# Substitutions in a minibinder against the antirestriction protein ArdA

A tryptophan, set in a short helical stretch beside an aspartate, is the landmark of the site examined here on ArdA, an antirestriction protein from Hyphomicrobiales. The binder is a helical miniprotein of 63 residues. All structures and effects on binding described below come from computational prediction, not from experiment.

Target sequence: MGRCPAVGGDGMSTLPLTCPPATVYYARPYNIQADGFYFATLAEYAATTANHLDRLGRPVVEYDIQFIDGDNWQLFDALAIDQTTLTTWFQTFAALDPEADDYLKALYLAQNGYAMADIPERLDDLAIWHGSAEEYARELIAECYAVPEPLRFYIDYAAFARDMRLNGELNELDTERGTVVVIGY

Starting binder sequence: RRRYEWLRHFPGEEWPERAFRSPRFRYLLLHDPEFREYLAENYAKSPEDLEFLRRAYRYLRSR

Structure prediction before any mutation:
């Protein structure tokens, strides 16, 4: 794991906020007589669980899957990933780029209760606008409405954006990198 | 269940600097009052840890 170049040793101002962490999981057995283990890939998890015994020589089969570190943690949490869904997580969702629109769309759908199996086919139904709902309203009004120039400084863009949210025309999604606007078709 | 149990397996030897490099830790520290309470009660081992948490929160909030 590489060092972040932003580390300079002067407290809070040098925190490596732009350095992506390596993704790490922990499988914690419910059986208190068994040791847990770290893993980063489905193959590592499968290899370790295949022959996992407790201290009495009995097979360990049930795990509490914990996300330890990584930049896709919000999606992991929103999907409520557990042992039974872990394979789908790795095969379908873990590779999504957290900076890309498909990750943000998946996060939105997961937070709104869509079933994990339905999310991949629904991604193209959405669009992401990068910025706040108020900023989106400003651009929409500037491009699509005929507002006389002297009146532009009196527009309540926050109110307009709020009305759009209440009408279901847009939604905001809060992420570790900021707020984005989710637009459905 | 205890949604913060992942902290038990977080690398603690580099606390607090390692924890603050975690995107999840930073987000929860800023946005989750229950997480802040949990850290103060269960994770911070010294007055220095508590002071670090206060400084980190102020830094994140000012952004």
């Amino acid at each position: 794991m590489g060092r972040c170049p932003a580390v300079g040793g002067d407290g809070m101002s040098t925190l490596p906020l732009t350095c992506p962490p390596a993704t790490v999981y922990y499988a914690r057995p419910y059986n208190i007589q068994a040791d847990g283990f770290y893993f980063a890939t489905l193959a590592e998890y499968a290899a370790t669980t295949a022959n996992h015994l407790d201290r009495l020589g009995r097979p360990v089969v049930e795990y509490d899957i914990q996300f330890i570190d990584g930049d896709n943690w919000q999606l992991f949490d929103a999907l409520a990933i557990d042992q039974t869904t872990l394979t789908t997580w790795f095969q379908t969702f873990a590779a999504l780029d957290p900076e890309a629109d498909d990750y943000l769309k998946a996060l939105y759908l997961a937070q709104n209760g869509y079933a994990m199996a339905d999310i991949p086919e629904r991604l193209d139904d959405l669009a992401i606008w990068h910025g706040s709902a108020e900023e989106y309203a400003r651009e929409l009004i500037a491009e699509c409405y005929a507002v006389p120039e002297p009146l532009r400084f009196y527009i309540d863009y926050a109110a307009f954006a709020r009305d759009m949210r209440l009408n279901g025309e847009l939604n905001e999604l809060d992420t570790e990198r900021g707020t984005v606007v989710v637009i459905g078709y | 269940r205890r949604r913060y149990e992942w902290l038990r397996h977080f690398p603690g030897e580099e606390w607090p600097e390692r924890a603050f490099r975690s995107p999840r830790f930073r987000y929860l520290l800023l946005h989750d009052p229950e997480f802040r309470e949990y850290l103060a009660e269960n994770y911070a081992k010294s007055p220095e840890d508590l002071e670090f948490l206060r400084r980190a929160y102020r830094y994140l909030r000012s952004r």

In the starting model, the binder's third helix lays Arg24 and Tyr27 against that tryptophan, target Trp73. Its first helix meets the target's strands through Glu5, His9 and Phe10, while its second, third and fifth helices touch loosely spaced residues between target Met12 and Pro21. Each round alters the parent, meaning the best design so far, and is judged against it.

Round 1. Binder Arg24 is changed to Gln, and predicted affinity is lower. The arginine packs against target Trp73, hydrogen-bonds to the backbone of target Phe67 and forms a salt bridge with target Asp77. Glutamine keeps only the packing, and binder Pro23 also loses its contact with target Pro21. Covering the indole ring is apparently not enough: the shorter, neutral amide lacks the reach and charge that serve the polar groups around it. The parent is retained.

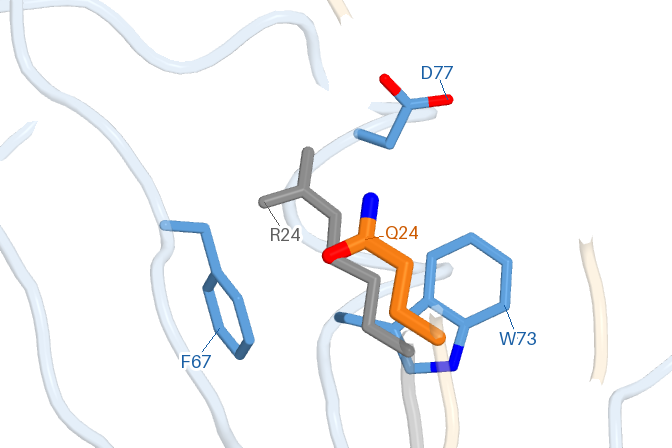
Arg24 to Gln beside target Phe67, Trp73 and Asp77, with the old side chain in gray, the new one in orange and target residues in blue. Throughout, dashed lines are the polar contacts of just the one model drawn; the description keeps to bonds found in a majority of the models.

Round 2. Pro23 to Ile is combined with Phe52 to Tyr. The predicted effect is strongly negative, and the binder can no longer be placed reliably on the target. In the parent, Pro23 of the third helix rests on target Pro21, and Phe52 of the fifth on target Met12. A branched side chain might crowd the first contact, or a hydroxyl disturb the second, but the two causes cannot be separated. Neither substitution is kept.

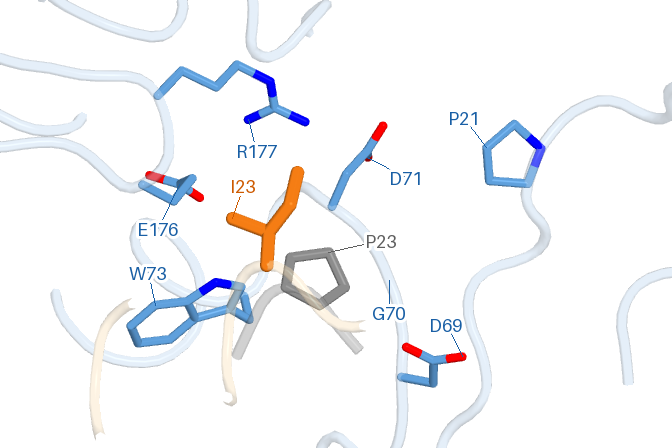
Pro23 to Ile, with target Pro21, Asp69, Trp73 and Glu176 among the residues drawn.

Round 3. Arg18 to Ile together with Pro23 to Gly is predicted to be advantageous. Position 18, in the second helix, gives up its salt bridge with target Asp69 and finds no lasting replacement. Gly23 only grazes target Trp73 and Glu176. The binder shifts, bringing its Trp6 onto target Ile68 and taking its Arg26 and Tyr59 off target Leu17. Removing the proline ring may let the third helix settle differently, although either substitution could be responsible. This variant becomes the parent.

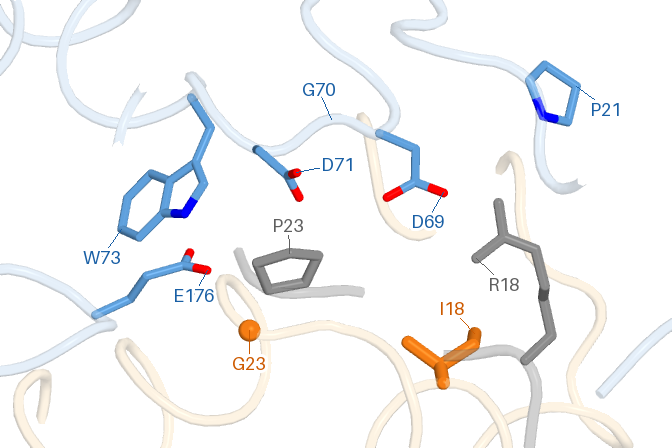
Pro23 to Gly and Arg18 to Ile, with target residues including Pro21, Asp69, Trp73 and Glu176.

Round 4. Pro11 to Glu and Tyr57 to Ala, made together, leave predicted affinity about where it was. Neither the loop position 11 nor the fifth-helix position 57 holds a steady contact with the target, before or after. Elsewhere, binder Arg24 gains packing on target Phe67, but binder Trp6 leaves target Ile68 and binder Arg8 approaches the like charge of target Arg28. These small changes may offset one another. The parent stands.

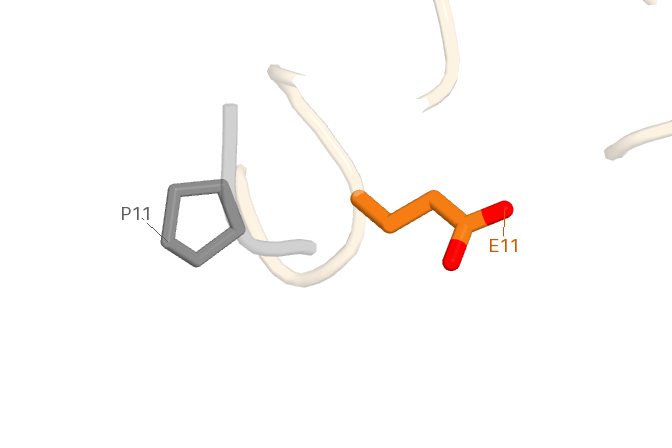
Pro11 to Glu, with no target residue near enough to be drawn.

Round 5. Lys45 to Leu is predicted to be tolerated, with no clear gain or loss. Both side chains sit in a binder loop without engaging the target. Target Asp174 acquires a hydrogen bond and packing from binder Tyr27 and a salt bridge from binder Arg61, yet these additions bring no evident benefit. The substitution is not adopted.

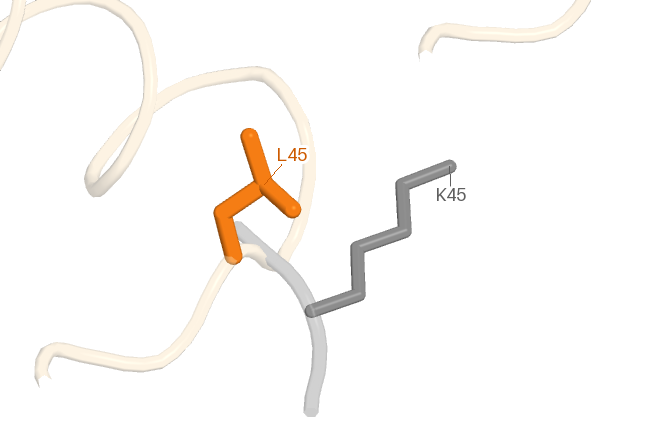
Lys45 to Leu, with the old binder superimposed on the new pose and no target residue close enough to show.

Round 6. Replacing Phe10 with Arg is predicted to destabilize the complex. The phenyl ring, in the first helix, lies against target Ile68 and Asp69. Arginine might seem a natural partner for the aspartate, but it settles on neither residue, and a new hydrogen bond from binder Tyr27 to the backbone of target Asp174 does not make up the loss. The spot seems to reward nonpolar packing more than complementary charge, and Phe10 stays.

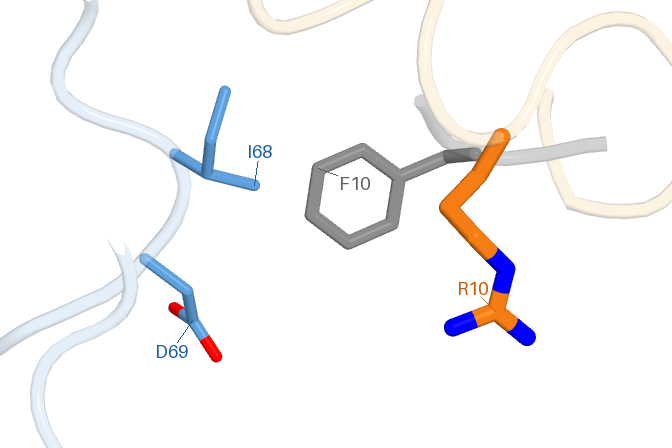
Phe10 to Arg near target Ile68 and Asp69.

Round 7. Arg24 to His is expected to reduce affinity sharply. No dependable binding pose emerges to replace the one in which arginine engages target Phe67, Trp73 and Asp77. Histidine is short and mostly uncharged at neutral pH, so it probably cannot span these partners. Like glutamine, it is a polar residue that fails to stand in for arginine, and it is discarded.

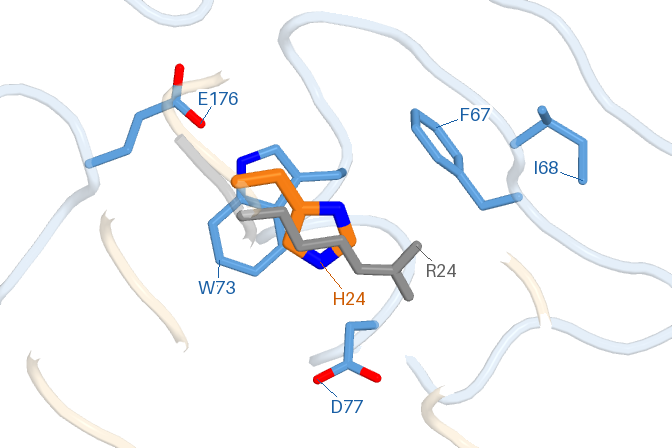
Arg24 to His among target Phe67, Ile68, Trp73, Asp77 and Glu176.

Round 8. With Glu5 to Thr and Tyr27 to Gln, predicted affinity is far lower, and the model finds no convincing arrangement of the complex. In the parent, Glu5 forms a salt bridge with target Arg28, and Tyr27 packs on target Trp73, Thr175 and Glu176. The pair thus removes a charge from one end of the interface and an aromatic ring from the other. Either loss could matter, and the parent is unchanged.

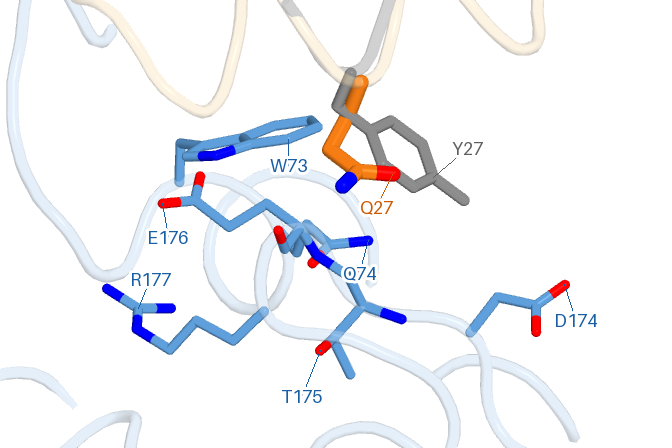
Tyr27 to Gln, superimposed on the parent's pose, near target Trp73, Asp174, Thr175 and Glu176.

Round 9. For Arg2 to Pro with Phe10 to Lys, the predicted effect is negative. Proline removes a positive charge close to target Arg28, which it only brushes; that might relieve repulsion, although proline can also disturb a helix. Lys10 makes only glancing contact with target Ile68 and Asp69, while binder Tyr27 adds packing on target Asp174. The result echoes round 6 in pointing to the lost ring, though Pro2 may contribute. Both are dropped.

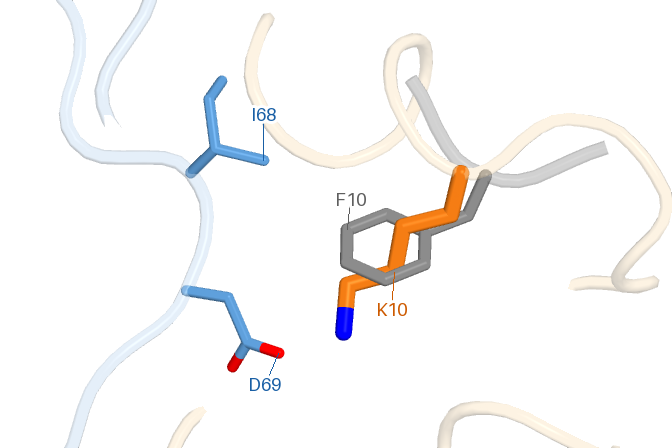
Phe10 to Lys beside target Ile68 and Asp69.

Round 10. Pro11 to Glu, now paired with Glu14 to Gly, is predicted to stabilize the complex. Both positions lie in the loop after the first helix, and neither has a steady target contact in either form. The pose shifts: binder Ser22 gains a hydrogen bond to target Asp69, and binder Trp6 leaves target Ile68. A more flexible loop may help seat the neighboring helices, but the contacts do not establish this or single out one substitution. Both pass into the new parent.

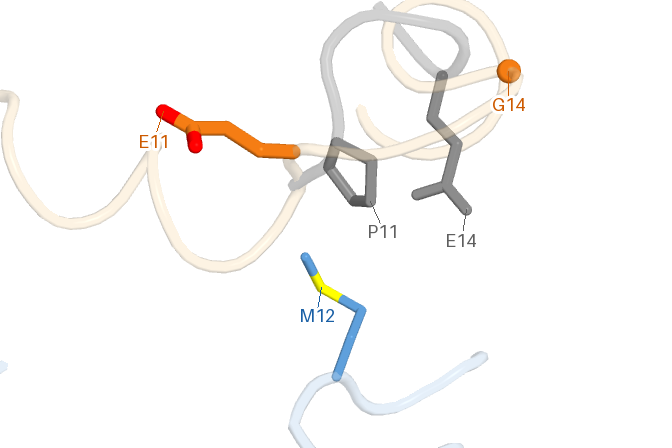
Pro11 to Glu and Glu14 to Gly, with target Met12.

Round 11. Glu5 to Asp accompanied by Tyr57 to Ala is predicted to be damaging. Aspartate preserves the salt bridge with target Arg28 and no longer sits near the like charge of target Asp64; position 57 remains out of contact. In the shifted pose, binder Arg2 hydrogen-bonds to target Tyr30, but binder Phe10 and Ser22 both lose hold of target Asp69. The shorter acid might pull the first helix out of place, or the alanine might act from a distance. The parent is kept.

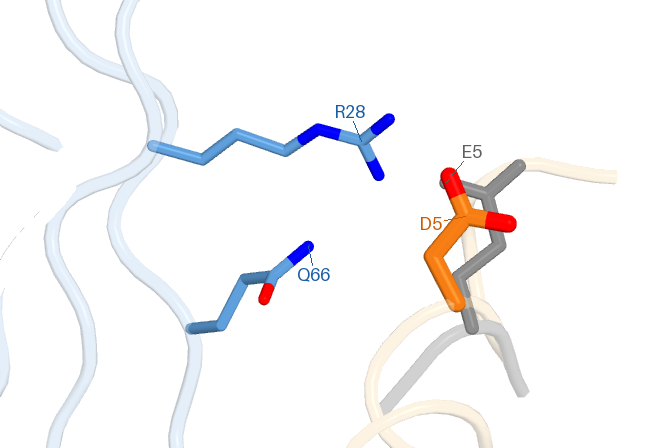
Glu5 to Asp near target Arg28 and Gln66.

Round 12. Tyr57 to Ala on its own lowers predicted affinity. The pose moves, but neither side chain engages the target, so the contacts offer no explanation. This substitution could account for the loss in round 11, which therefore says little against Asp5. Since it was tolerated alongside Glu11 in round 4, any structural role for the tyrosine seems to depend on context. Tyr57 remains.

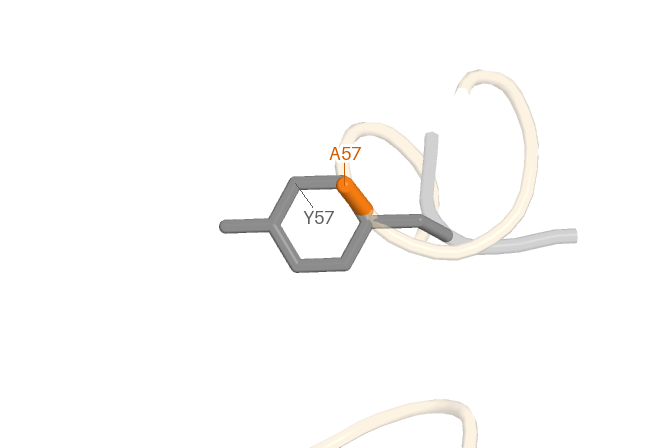
Tyr57 to Ala, with the old binder superimposed on the new pose and no target residue within drawing range.

Round 13. Changing Arg8 to Met has an essentially neutral predicted effect. The arginine, in the first helix, has no stable partner on the target. With a shift in pose, methionine skims target Tyr26, Arg28 and Gln66, probably too lightly to bury useful surface. It is not carried forward.

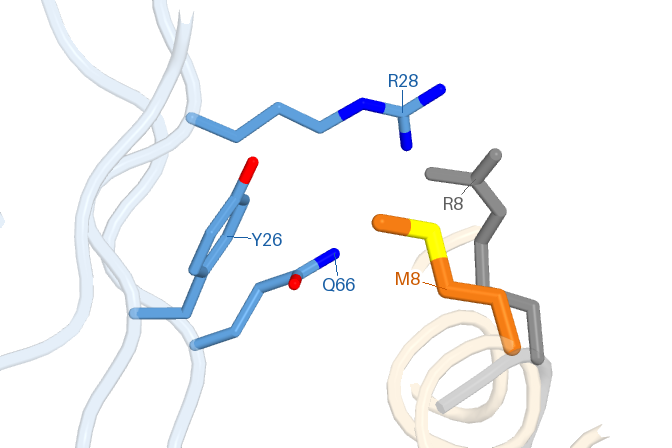
Arg8 to Met beside target Tyr26, Arg28 and Gln66.

Round 14. Glu5 to Leu plus Arg24 to Trp is predicted to be severely damaging, leaving no credible docked structure. Leucine cannot form the salt bridge with target Arg28. Tryptophan replaces an arginine that, in this parent, packs on target Trp73 and hydrogen-bonds to the Phe67 backbone, and a rigid indole is unlikely to reproduce that geometry. Rounds 1 and 7 make position 24 a sufficient suspect, without clearing Leu5. The variant is set aside.

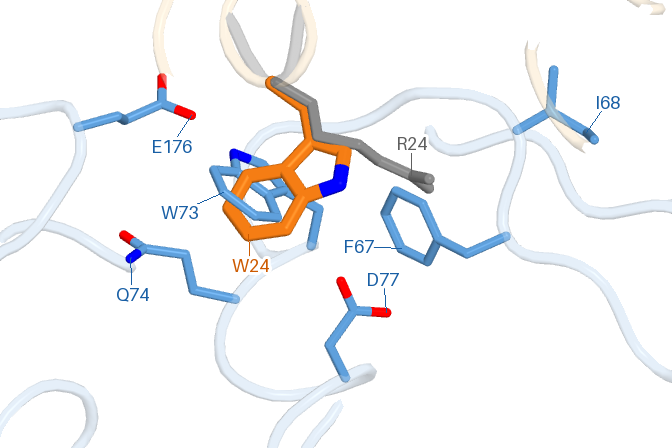
Arg24 to Trp, superimposed on the parent's pose, with target residues including Phe67, Trp73 and Asp77.

Round 15. Lys45 to Leu, made in the current parent, is expected to enhance affinity. The loop position still makes no steady target contact. The binder shifts so that its Trp6 again packs on target Ile68, while its Ser22 releases target Asp69. The effect is presumably indirect, and the local contacts do not explain why a substitution that was neutral in round 5 helps here. Leu45 joins the parent.

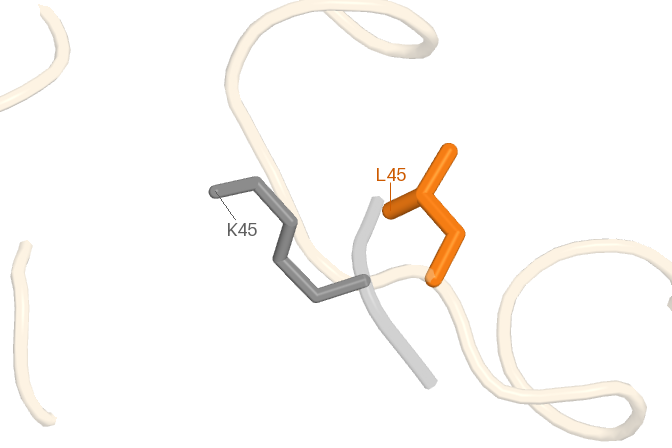
Lys45 to Leu, with no target residue close enough to appear.

Round 16. When Glu5 to Ser is paired with Tyr27 to Glu, predicted affinity falls steeply and the binder's placement becomes uncertain. Serine forfeits the salt bridge with target Arg28. Glutamate removes the ring that covers target Trp73, Thr175 and Glu176, and would bring negative charge to an already acidic loop. As in round 8, the blame cannot be divided between the two positions. The parent stays.

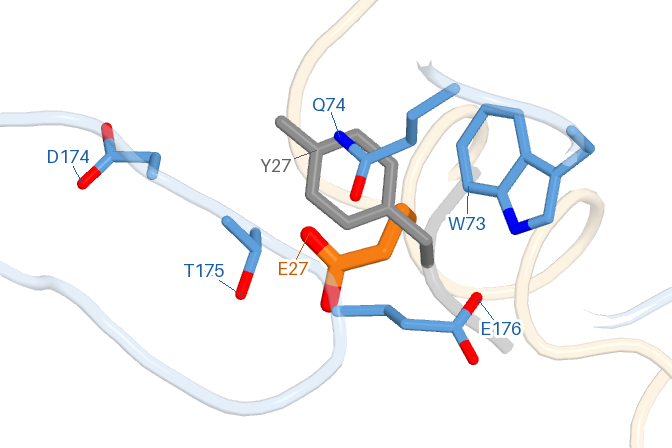
Tyr27 to Glu near target Trp73, Gln74, Asp174, Thr175 and Glu176.

The best design overall comes from round 15. It carries Pro11 to Glu, Glu14 to Gly, Arg18 to Ile, Pro23 to Gly and Lys45 to Leu. Its modelled interface is confident, and it is predicted to bind far better than the starting design.

Final binder sequence: RRRYEWLRHFEGEGWPEIAFRSGRFRYLLLHDPEFREYLAENYALSPEDLEFLRRAYRYLRSR

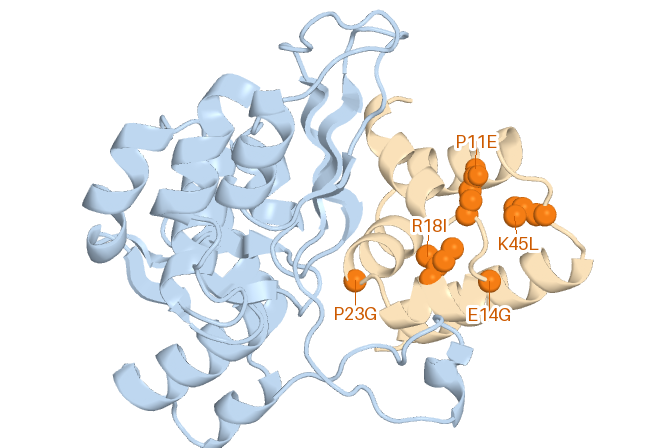
The whole final complex, with the target in pale blue, the binder in pale orange and side chains that differ from the start as orange spheres.

The predictions favor a binder that grips two neighboring patches. At target Trp73, they call for arginine at binder position 24, long enough to lie on the indole while reaching the Phe67 backbone and Asp77. Beside it, Tyr27 covers target Trp73, Thr175 and Glu176. On the target's strands, they favor an aromatic ring at binder position 10 against Ile68 and Asp69, and an acid at position 5 facing Arg28. The evidence for positions 5 and 27 comes only from paired substitutions.

In the final model, binder Trp6 adds packing on target Ile68, and binder His9 packs on target Tyr26, Tyr38 and Ile68 while hydrogen-bonding to Tyr38 and Gln66. Binder Arg2 and Arg21 pair with target Asp64 and Asp69, respectively. The predictions disfavor replacing Arg24, putting a basic residue in place of Phe10, removing the acid at position 5 together with the ring at 27, and trimming Tyr57 to alanine. None of the retained substitutions makes a steady target contact in the final model, so the predicted gains seem to come from preserving the anchoring side chains while adjusting the scaffold that presents them.